Changing a nanobody against an Aquimonas ArsR/SmtB family transcription factor

Target sequence: MQSDLALRRLAALAQPTRLALFRRLLRRGSEGVSASWLMAEFGIGGTALSFHLKALLRAGLIDGVSSPDGPRYRAQPRALGELLEAIAAECCIEAERGCDLDRRSNPPTTATLAVPLRTQEPLHAPA

Starting nanobody: DVQLVESGGGLVQAGGSLGLSCAASGTIFSDGIVGWYRQAPGKQREMVATSLDDETLTYADSAKGRFTISRDNAKNTVYLQMNSLKPEDTAVYYCNYWDLDYDSGGDNYWGQGTQVTVSS

Co-folded model of the target and the binder:
Amino acid sequence: MQSDLALRRLAALAQPTRLALFRRLLRRGSEGVSASWLMAEFGIGGTALSFHLKALLRAGLIDGVSSPDGPRYRAQPRALGELLEAIAAECCIEAERGCDLDRRSNPPTTATLAVPLRTQEPLHAPA
Amino acid sequence: DVQLVESGGGLVQAGGSLGLSCAASGTIFSDGIVGWYRQAPGKQREMVATSLDDETLTYADSAKGRFTISRDNAKNTVYLQMNSLKPEDTAVYYCNYWDLDYDSGGDNYWGQGTQVTVSS
């Protein structure tokens, strides 16, 4: 990923409402959601929603797709993955055995629950 | 009353090129997403390309590198330049305008479609 694109994506997410919108769109998946659903869920007006969604659209973090049933916004998980890999690219260069940055089902090695298992840690908490 | 009228469809040989245009009346394309969608017989309508502005463009994987969307807000018109056409590009092509002014309803408008047929 080019540095300019990574910076645009970080800037788009560096705002509380846009981060919350993006995370909710990620949870809704490829089916996406309507603008009216987002206004109701977040308690924001149409002008504010339009402003925030345009910033996410311009960053390529979401897209807008129409159908005969109406238009929907969808997160682009690939855009998030590319951003995270770009940020982390230098983190593991010196590590001979690899890097643990993708840890959704690969917990840290602290045994706490049942038996002596290798522990599990989510990569990030839900909102 | 918003109306979208597509033109430029027709029959073309595989490997050929075709330019579509969509003119709007009853509205102005400002601050909205304009786009091209297509529907082959027996299939669902699918996105081909969309534009929020001159720099914010989205393409379906099947269109990348072959198709170019552009818009002329002064003429209230959106274009789709299709190159290197394949028989699987055969479909009715629809223009769409998605008005992002949600304070006035945030409406979504479709044209009637133009047939594109690509012969092998």

The site on the target has a helical part, including Ala35, Met39 and the stretch from Gly46 to Arg58, beside strands carrying Gly64 to Ser66, Pro71 and Tyr73. All structures and binding effects here are computed, and none is measured.

Residues are numbered sequentially, without an antibody scheme. Changed residues belong to the binder, and the residues they touch belong to the target. Each variant is made from, and compared with, the best design so far.

1. In the binder's CDR3 loop, Tyr102 lies against Ala35, Gly46 and Ser50 and hydrogen-bonds to Tyr73. Is there any binding benefit from Tyr102Phe? Prediction: Yes, a benefit, and the change is kept. The binder shifts, and the ring now also packs against Met39, Leu49, Leu53 and Tyr73. Without its hydroxyl, it probably settles more easily into this largely hydrophobic pocket.

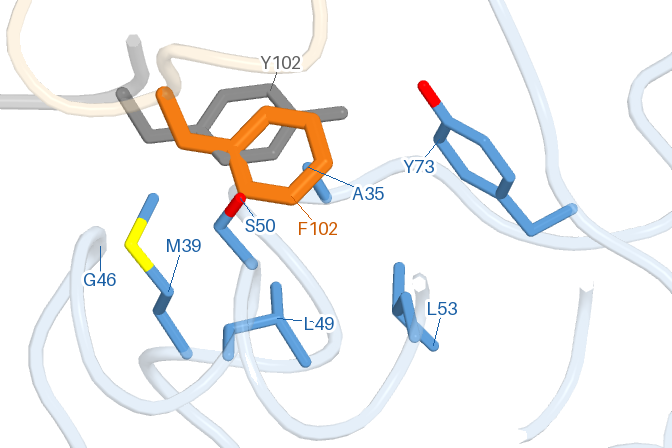
Tyr102Phe near target Met39, Leu49, Leu53 and Tyr73, with the old side chain gray, the new one orange and target residues blue. These views use one predicted model apiece and draw its polar contacts as dashes; some don't hold up in repeat predictions, and the text doesn't count them.

2. Asp53 in CDR2 forms a salt bridge with Arg58. Does the Asp53Glu variant bind less or more avidly than the best design so far? Prediction: Less avidly. The pose moves, and the longer acid pairs with Lys54 instead, apparently a poor trade in this setting.

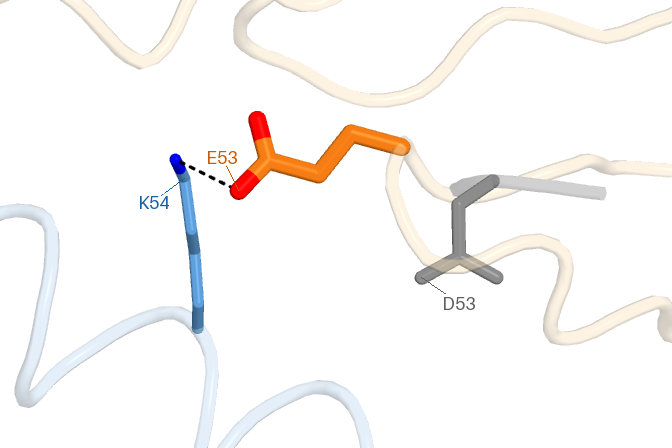
Asp53Glu near target Lys54, with the old binder laid onto the new pose.

3. Leu100 in CDR3 packs against Lys54, Leu57 and Tyr73, while its backbone hydrogen-bonds to Ser50. Does Leu100Ser do anything to binding? Prediction: Yes, it weakens it greatly. No reliable pose emerges. Serine is probably too small and polar to cover this patch.

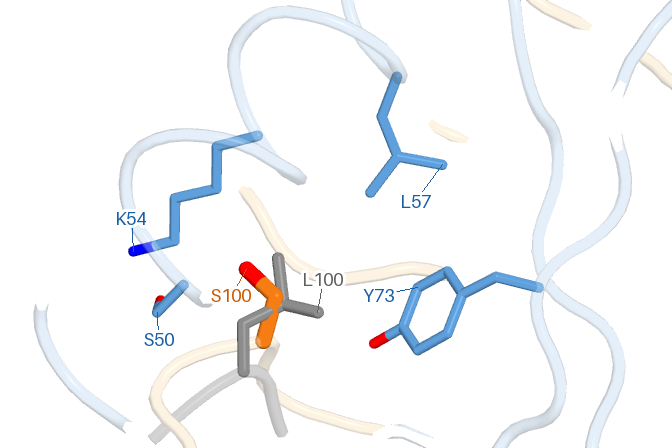
Leu100Ser with target Ser50, Lys54, Leu57 and Tyr73.

4. Asp103 in CDR3 rests on Gly46 and hydrogen-bonds to its backbone and to Thr47. Any benefit from Asp103Glu? Prediction: None, it is a liability. Glutamate touches both residues and keeps the Thr47 bond but loses the one to Gly46. The shorter acid seems better spaced to make both.

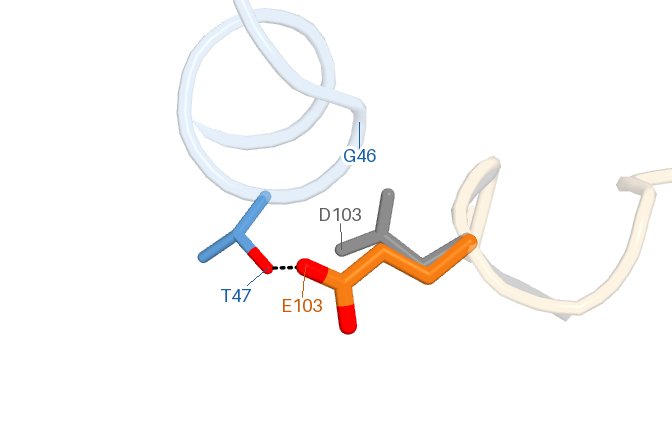
Asp103Glu near target Gly46 and Thr47, with the old binder laid onto the new pose.

5. In CDR2, Leu52 touches Leu57 and Arg58, and Thr56 touches Arg58. Does Leu52Glu/Thr56Tyr bind less or more avidly? Prediction: Far less avidly. The model cannot place the binder with confidence. A charge against Leu57 may be costly, though the bulky tyrosine could also be responsible.

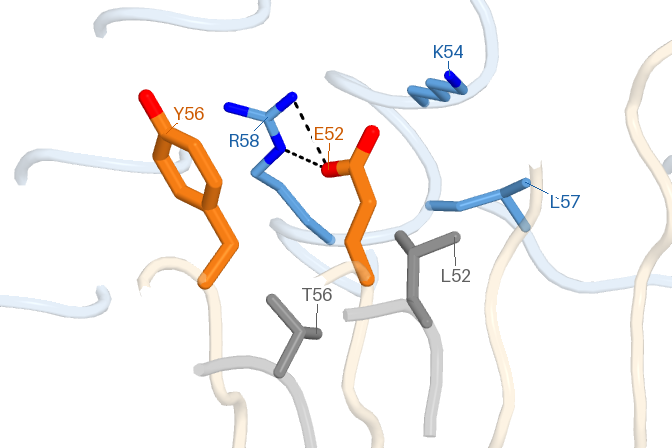
Leu52Glu/Thr56Tyr with target Lys54, Leu57 and Arg58.

6. Asp31 in CDR1 only grazes Lys54, while Leu52 sits on Leu57 and Arg58. Does Asp31Ser/Leu52Gln affect binding at all? Prediction: Yes, it weakens it sharply. The pose becomes uncertain. As Asp31 makes so little contact, the polar replacement for Leu52 is the likelier cause, but it is not tested alone.

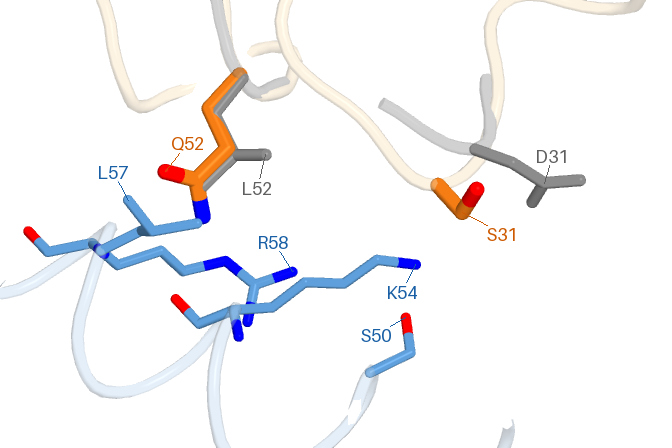
Asp31Ser/Leu52Gln near target Lys54, Leu57 and Arg58, with the variant laid onto the earlier pose.

7. Is anything gained from Leu100His, where leucine covers Lys54, Leu57 and Tyr73? Prediction: No, binding suffers. In a shifted pose, histidine keeps the backbone bond to Ser50 and adds a hydrogen bond to Tyr73, but leaves Leu57. The polar bond apparently does not repay the lost hydrophobic packing.

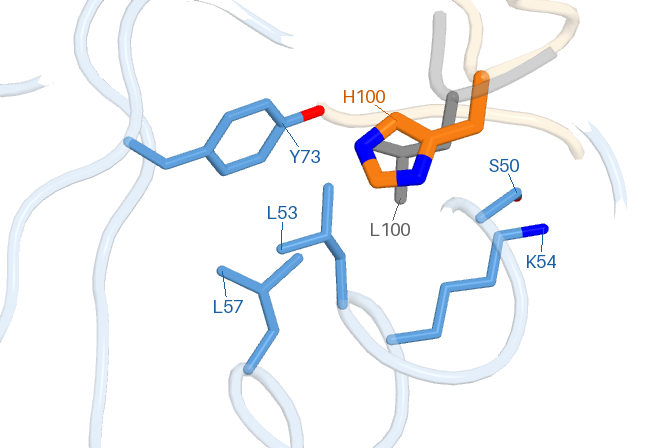
Leu100His with target Ser50, Lys54, Leu57 and Tyr73.

8. Asp99 in CDR3 brushes Tyr73, and Phe102 fills the pocket by Met39, Leu49 and Leu53. Is Asp99Glu/Phe102Ile a less or more avid binder? Prediction: Much less avid. No convincing complex forms. Isoleucine may lack the ring's reach and flat face, although the two changes cannot be separated.

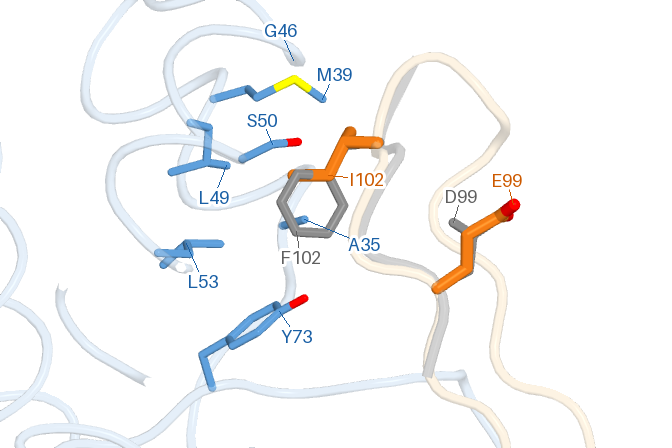
Asp99Glu/Phe102Ile with target Met39, Leu49, Leu53 and Tyr73.

9. Leu52 contacts Leu57 and Arg58, and Leu100 contacts Lys54, Leu57 and Tyr73. Does Leu52Phe/Leu100Met do anything to binding? Prediction: Not really, it is about neutral, and the pair is not kept. The pose shifts, with Phe52 adding Lys54 and Met100 adding the target's Leu53. Both remain hydrophobic, which may explain why they are tolerated together.

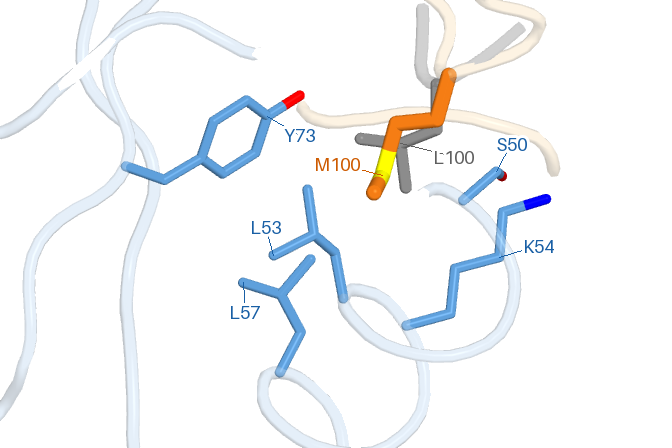
Leu100Met with target Leu53, Lys54, Leu57 and Tyr73.

10. Asp53 pairs with Arg58, while Trp98 in CDR3 spans Gly64, Val65, Pro71 and Tyr73, hydrogen-bonding to the last. Any benefit from Asp53Glu/Trp98Ile? Prediction: Yes, and both changes carry forward. Glu53 packs against Arg58 and keeps the salt bridge, while Ile98 touches just Val65 and Pro71. The binder shifts, bringing its Ile33 onto Gly64 and its Tyr37 onto Ser66. Since Asp53Glu alone fares worse, the smaller residue at 98 probably allows a closer fit to the strands, by itself or together with the glutamate.

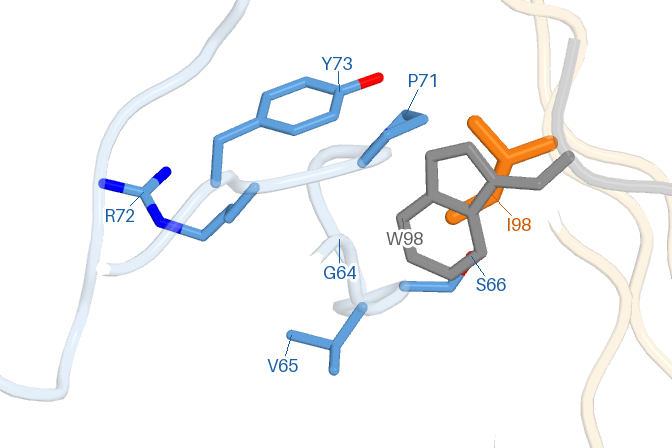
Trp98Ile with target Gly64, Val65, Pro71 and Tyr73.

11. Leu100 still lies across Lys54, Leu57 and Tyr73. Does Leu100Val bind less or more avidly than the best design so far? Prediction: Far less avidly. The model finds no dependable arrangement. Valine is hydrophobic but probably too short to span the patch.

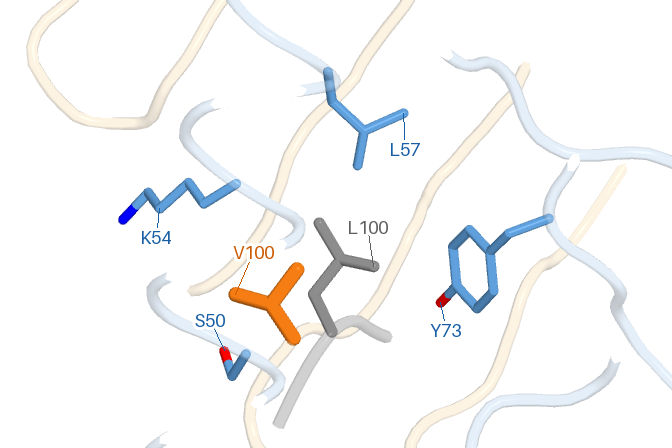
Leu100Val with target Ser50, Lys54, Leu57 and Tyr73.

12. Leu100 has those same contacts, and Asn108 in CDR3 hydrogen-bonds to Ser66 and touches Pro71. Does Leu100Ile/Asn108Ser alter binding? Prediction: Hardly, and the best design so far stands. Ile100 loses Tyr73 but holds Lys54 and Leu57, while Ser108 keeps both of asparagine's contacts. Isoleucine's extra carbon may supply the reach that valine lacks.

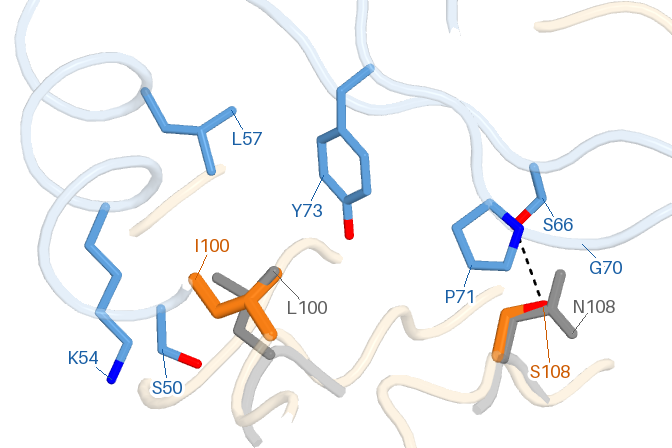
Leu100Ile/Asn108Ser with target Lys54, Leu57, Ser66 and Pro71.

13. Glu53 forms a salt bridge with Arg58, and Phe102 occupies its pocket. Is there a benefit from Glu53Ala/Phe102Tyr? Prediction: None, it is a severe liability. No trustworthy pose remains. Alanine offers Arg58 neither charge nor much surface, and tyrosine restores the hydroxyl disfavored earlier, so both may contribute.

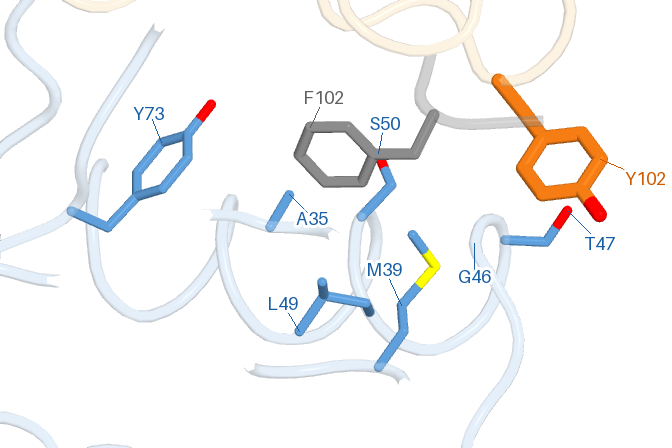
Phe102Tyr near target Met39, Leu49 and Tyr73, with the variant laid onto the earlier pose.

14. Next to the pocket holding Phe102, Asp103 hydrogen-bonds to Gly46 and Thr47. Does Phe102Asn/Asp103Tyr bind less or more avidly? Prediction: Much less avidly. Both new residues merely skim Gly46 and Thr47, with Asn102 also grazing Ser50. The binder's Asp101 gains a salt bridge to Lys54, which seems poor compensation for the empty pocket and lost hydrogen bonds.

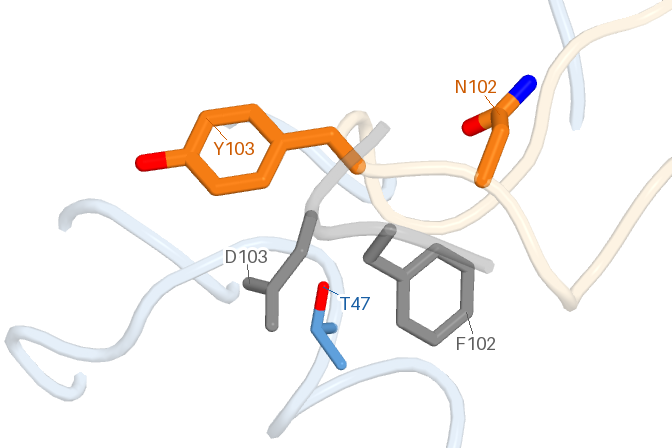
Phe102Asn/Asp103Tyr near target Thr47, with the old binder laid onto the new pose.

15. Leu52 rests against Leu57 and Arg58. Does Leu52Tyr have any effect on binding? Prediction: Yes, it weakens it drastically. The binder has no well-defined placement. Phenylalanine is tolerated here in an earlier pair, so the hydroxyl may be the trouble, though the surrounding design differs.

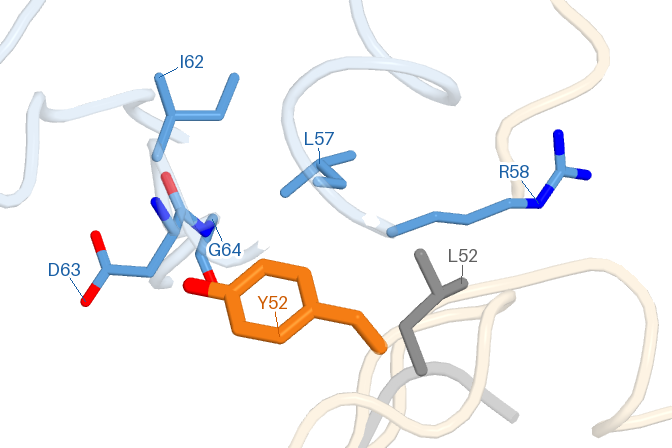
Leu52Tyr near target Leu57, Arg58 and Asp63, with the variant laid onto the earlier pose.

16. Asn96, at the base of CDR3, hydrogen-bonds to Ser66, and Leu100 covers Lys54, Leu57 and Tyr73. Any benefit from Asn96Met/Leu100Val? Prediction: None, it does great harm. The complex cannot be modelled reliably. Leu100Val has this effect alone, so the result says little about methionine at 96.

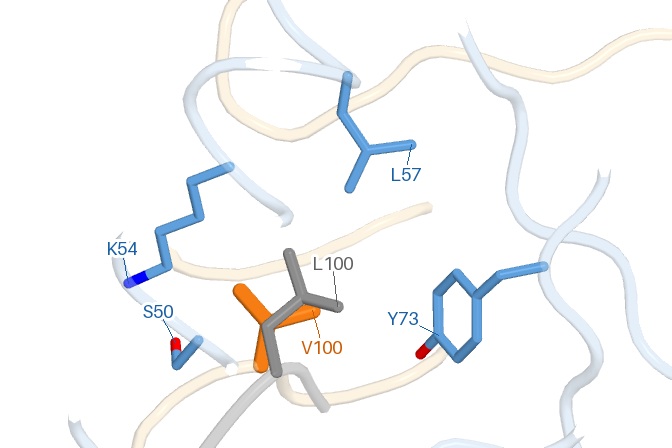
Leu100Val near target Lys54, Leu57 and Tyr73, with the variant laid onto the earlier pose.

17. Glu53 pairs with Arg58, and Asn96 bonds to Ser66. Does Glu53Trp/Asn96Asp bind less or more avidly? Prediction: More avidly, and both changes are kept. Trp53 spreads over Lys54, Leu57 and Arg58, and Asp96 retains the Ser66 bond. The binder's Asp54 takes up the salt bridge to Arg58, while its Leu52 leaves that residue. Added packing with the charge pairing preserved is a plausible reason, but neither change is isolated.

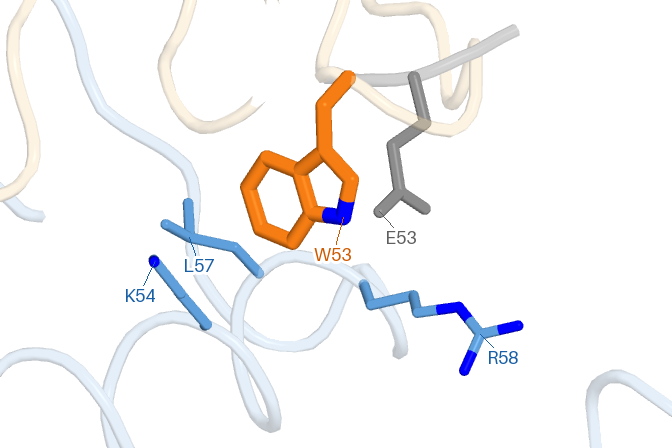
Glu53Trp with target Lys54, Leu57 and Arg58.

18. Asp31 is barely in reach of Lys54, and Leu52 now packs only against Leu57. Does Asp31Ala/Leu52Trp do anything to binding? Prediction: Yes, it weakens it. Ala31 stays marginal, and Trp52 touches Leu57 and Arg58. However, the binder's Ile33 loses Leu57 and Gly64, and its Tyr37 loses a hydrogen bond to Ser66. The large ring may push these neighbors out of place.

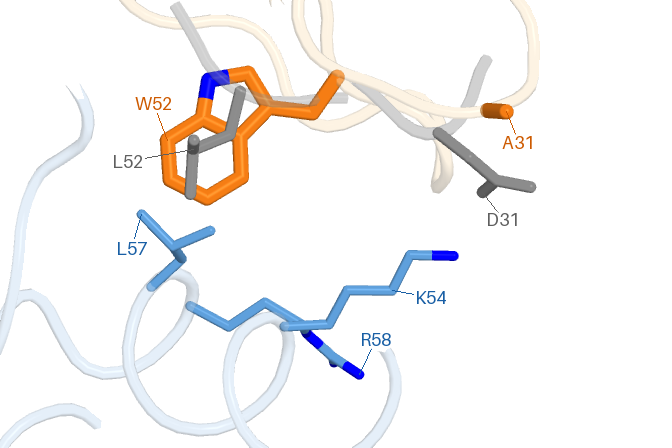
Asp31Ala/Leu52Trp with target Lys54, Leu57 and Arg58.

The best design overall is variant 17, which carries Asp53Trp/Asn96Asp/Trp98Ile/Tyr102Phe relative to the start. It is predicted to bind far better than the starting nanobody, with a confidently modelled interface.

Final nanobody: DVQLVESGGGLVQAGGSLGLSCAASGTIFSDGIVGWYRQAPGKQREMVATSLWDETLTYADSAKGRFTISRDNAKNTVYLQMNSLKPEDTAVYYCDYIDLDFDSGGDNYWGQGTQVTVSS

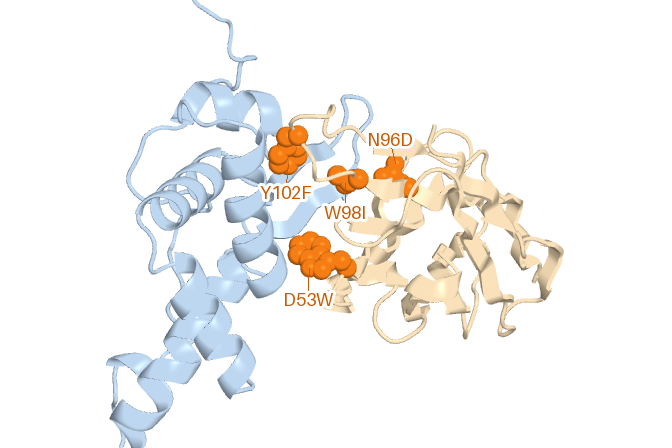
The final complex, with the target pale blue, the binder pale orange and side chains that differ from the start as orange spheres.

What does this target want from a binder? On the helices, the predictions favor phenylalanine at binder position 102, in the pocket by Met39, Leu49 and Leu53. They favor a sufficiently long hydrophobic residue at 100, over Lys54 and Leu57: leucine, with methionine and isoleucine tolerated in paired changes. Position 103 prefers a short acid bonding to Gly46 and Thr47. In CDR2, the favored arrangement is leucine at 52 against Leu57, tryptophan at 53, and the binder's Asp54 paired with Arg58.

Along the strands, the predictions favor a compact isoleucine at 98 against Val65 and Pro71, with the binder's Tyr37, Asp96 and Asn108 hydrogen-bonding to Ser66. Support for the choices at 53, 96 and 98 comes from paired changes.

The predictions argue against short or polar residues at 100, a longer acid at 103, and tyrosine at 52 or 102. Paired changes also caution against nonaromatic residues at 102 and against polar or very bulky ones at 52.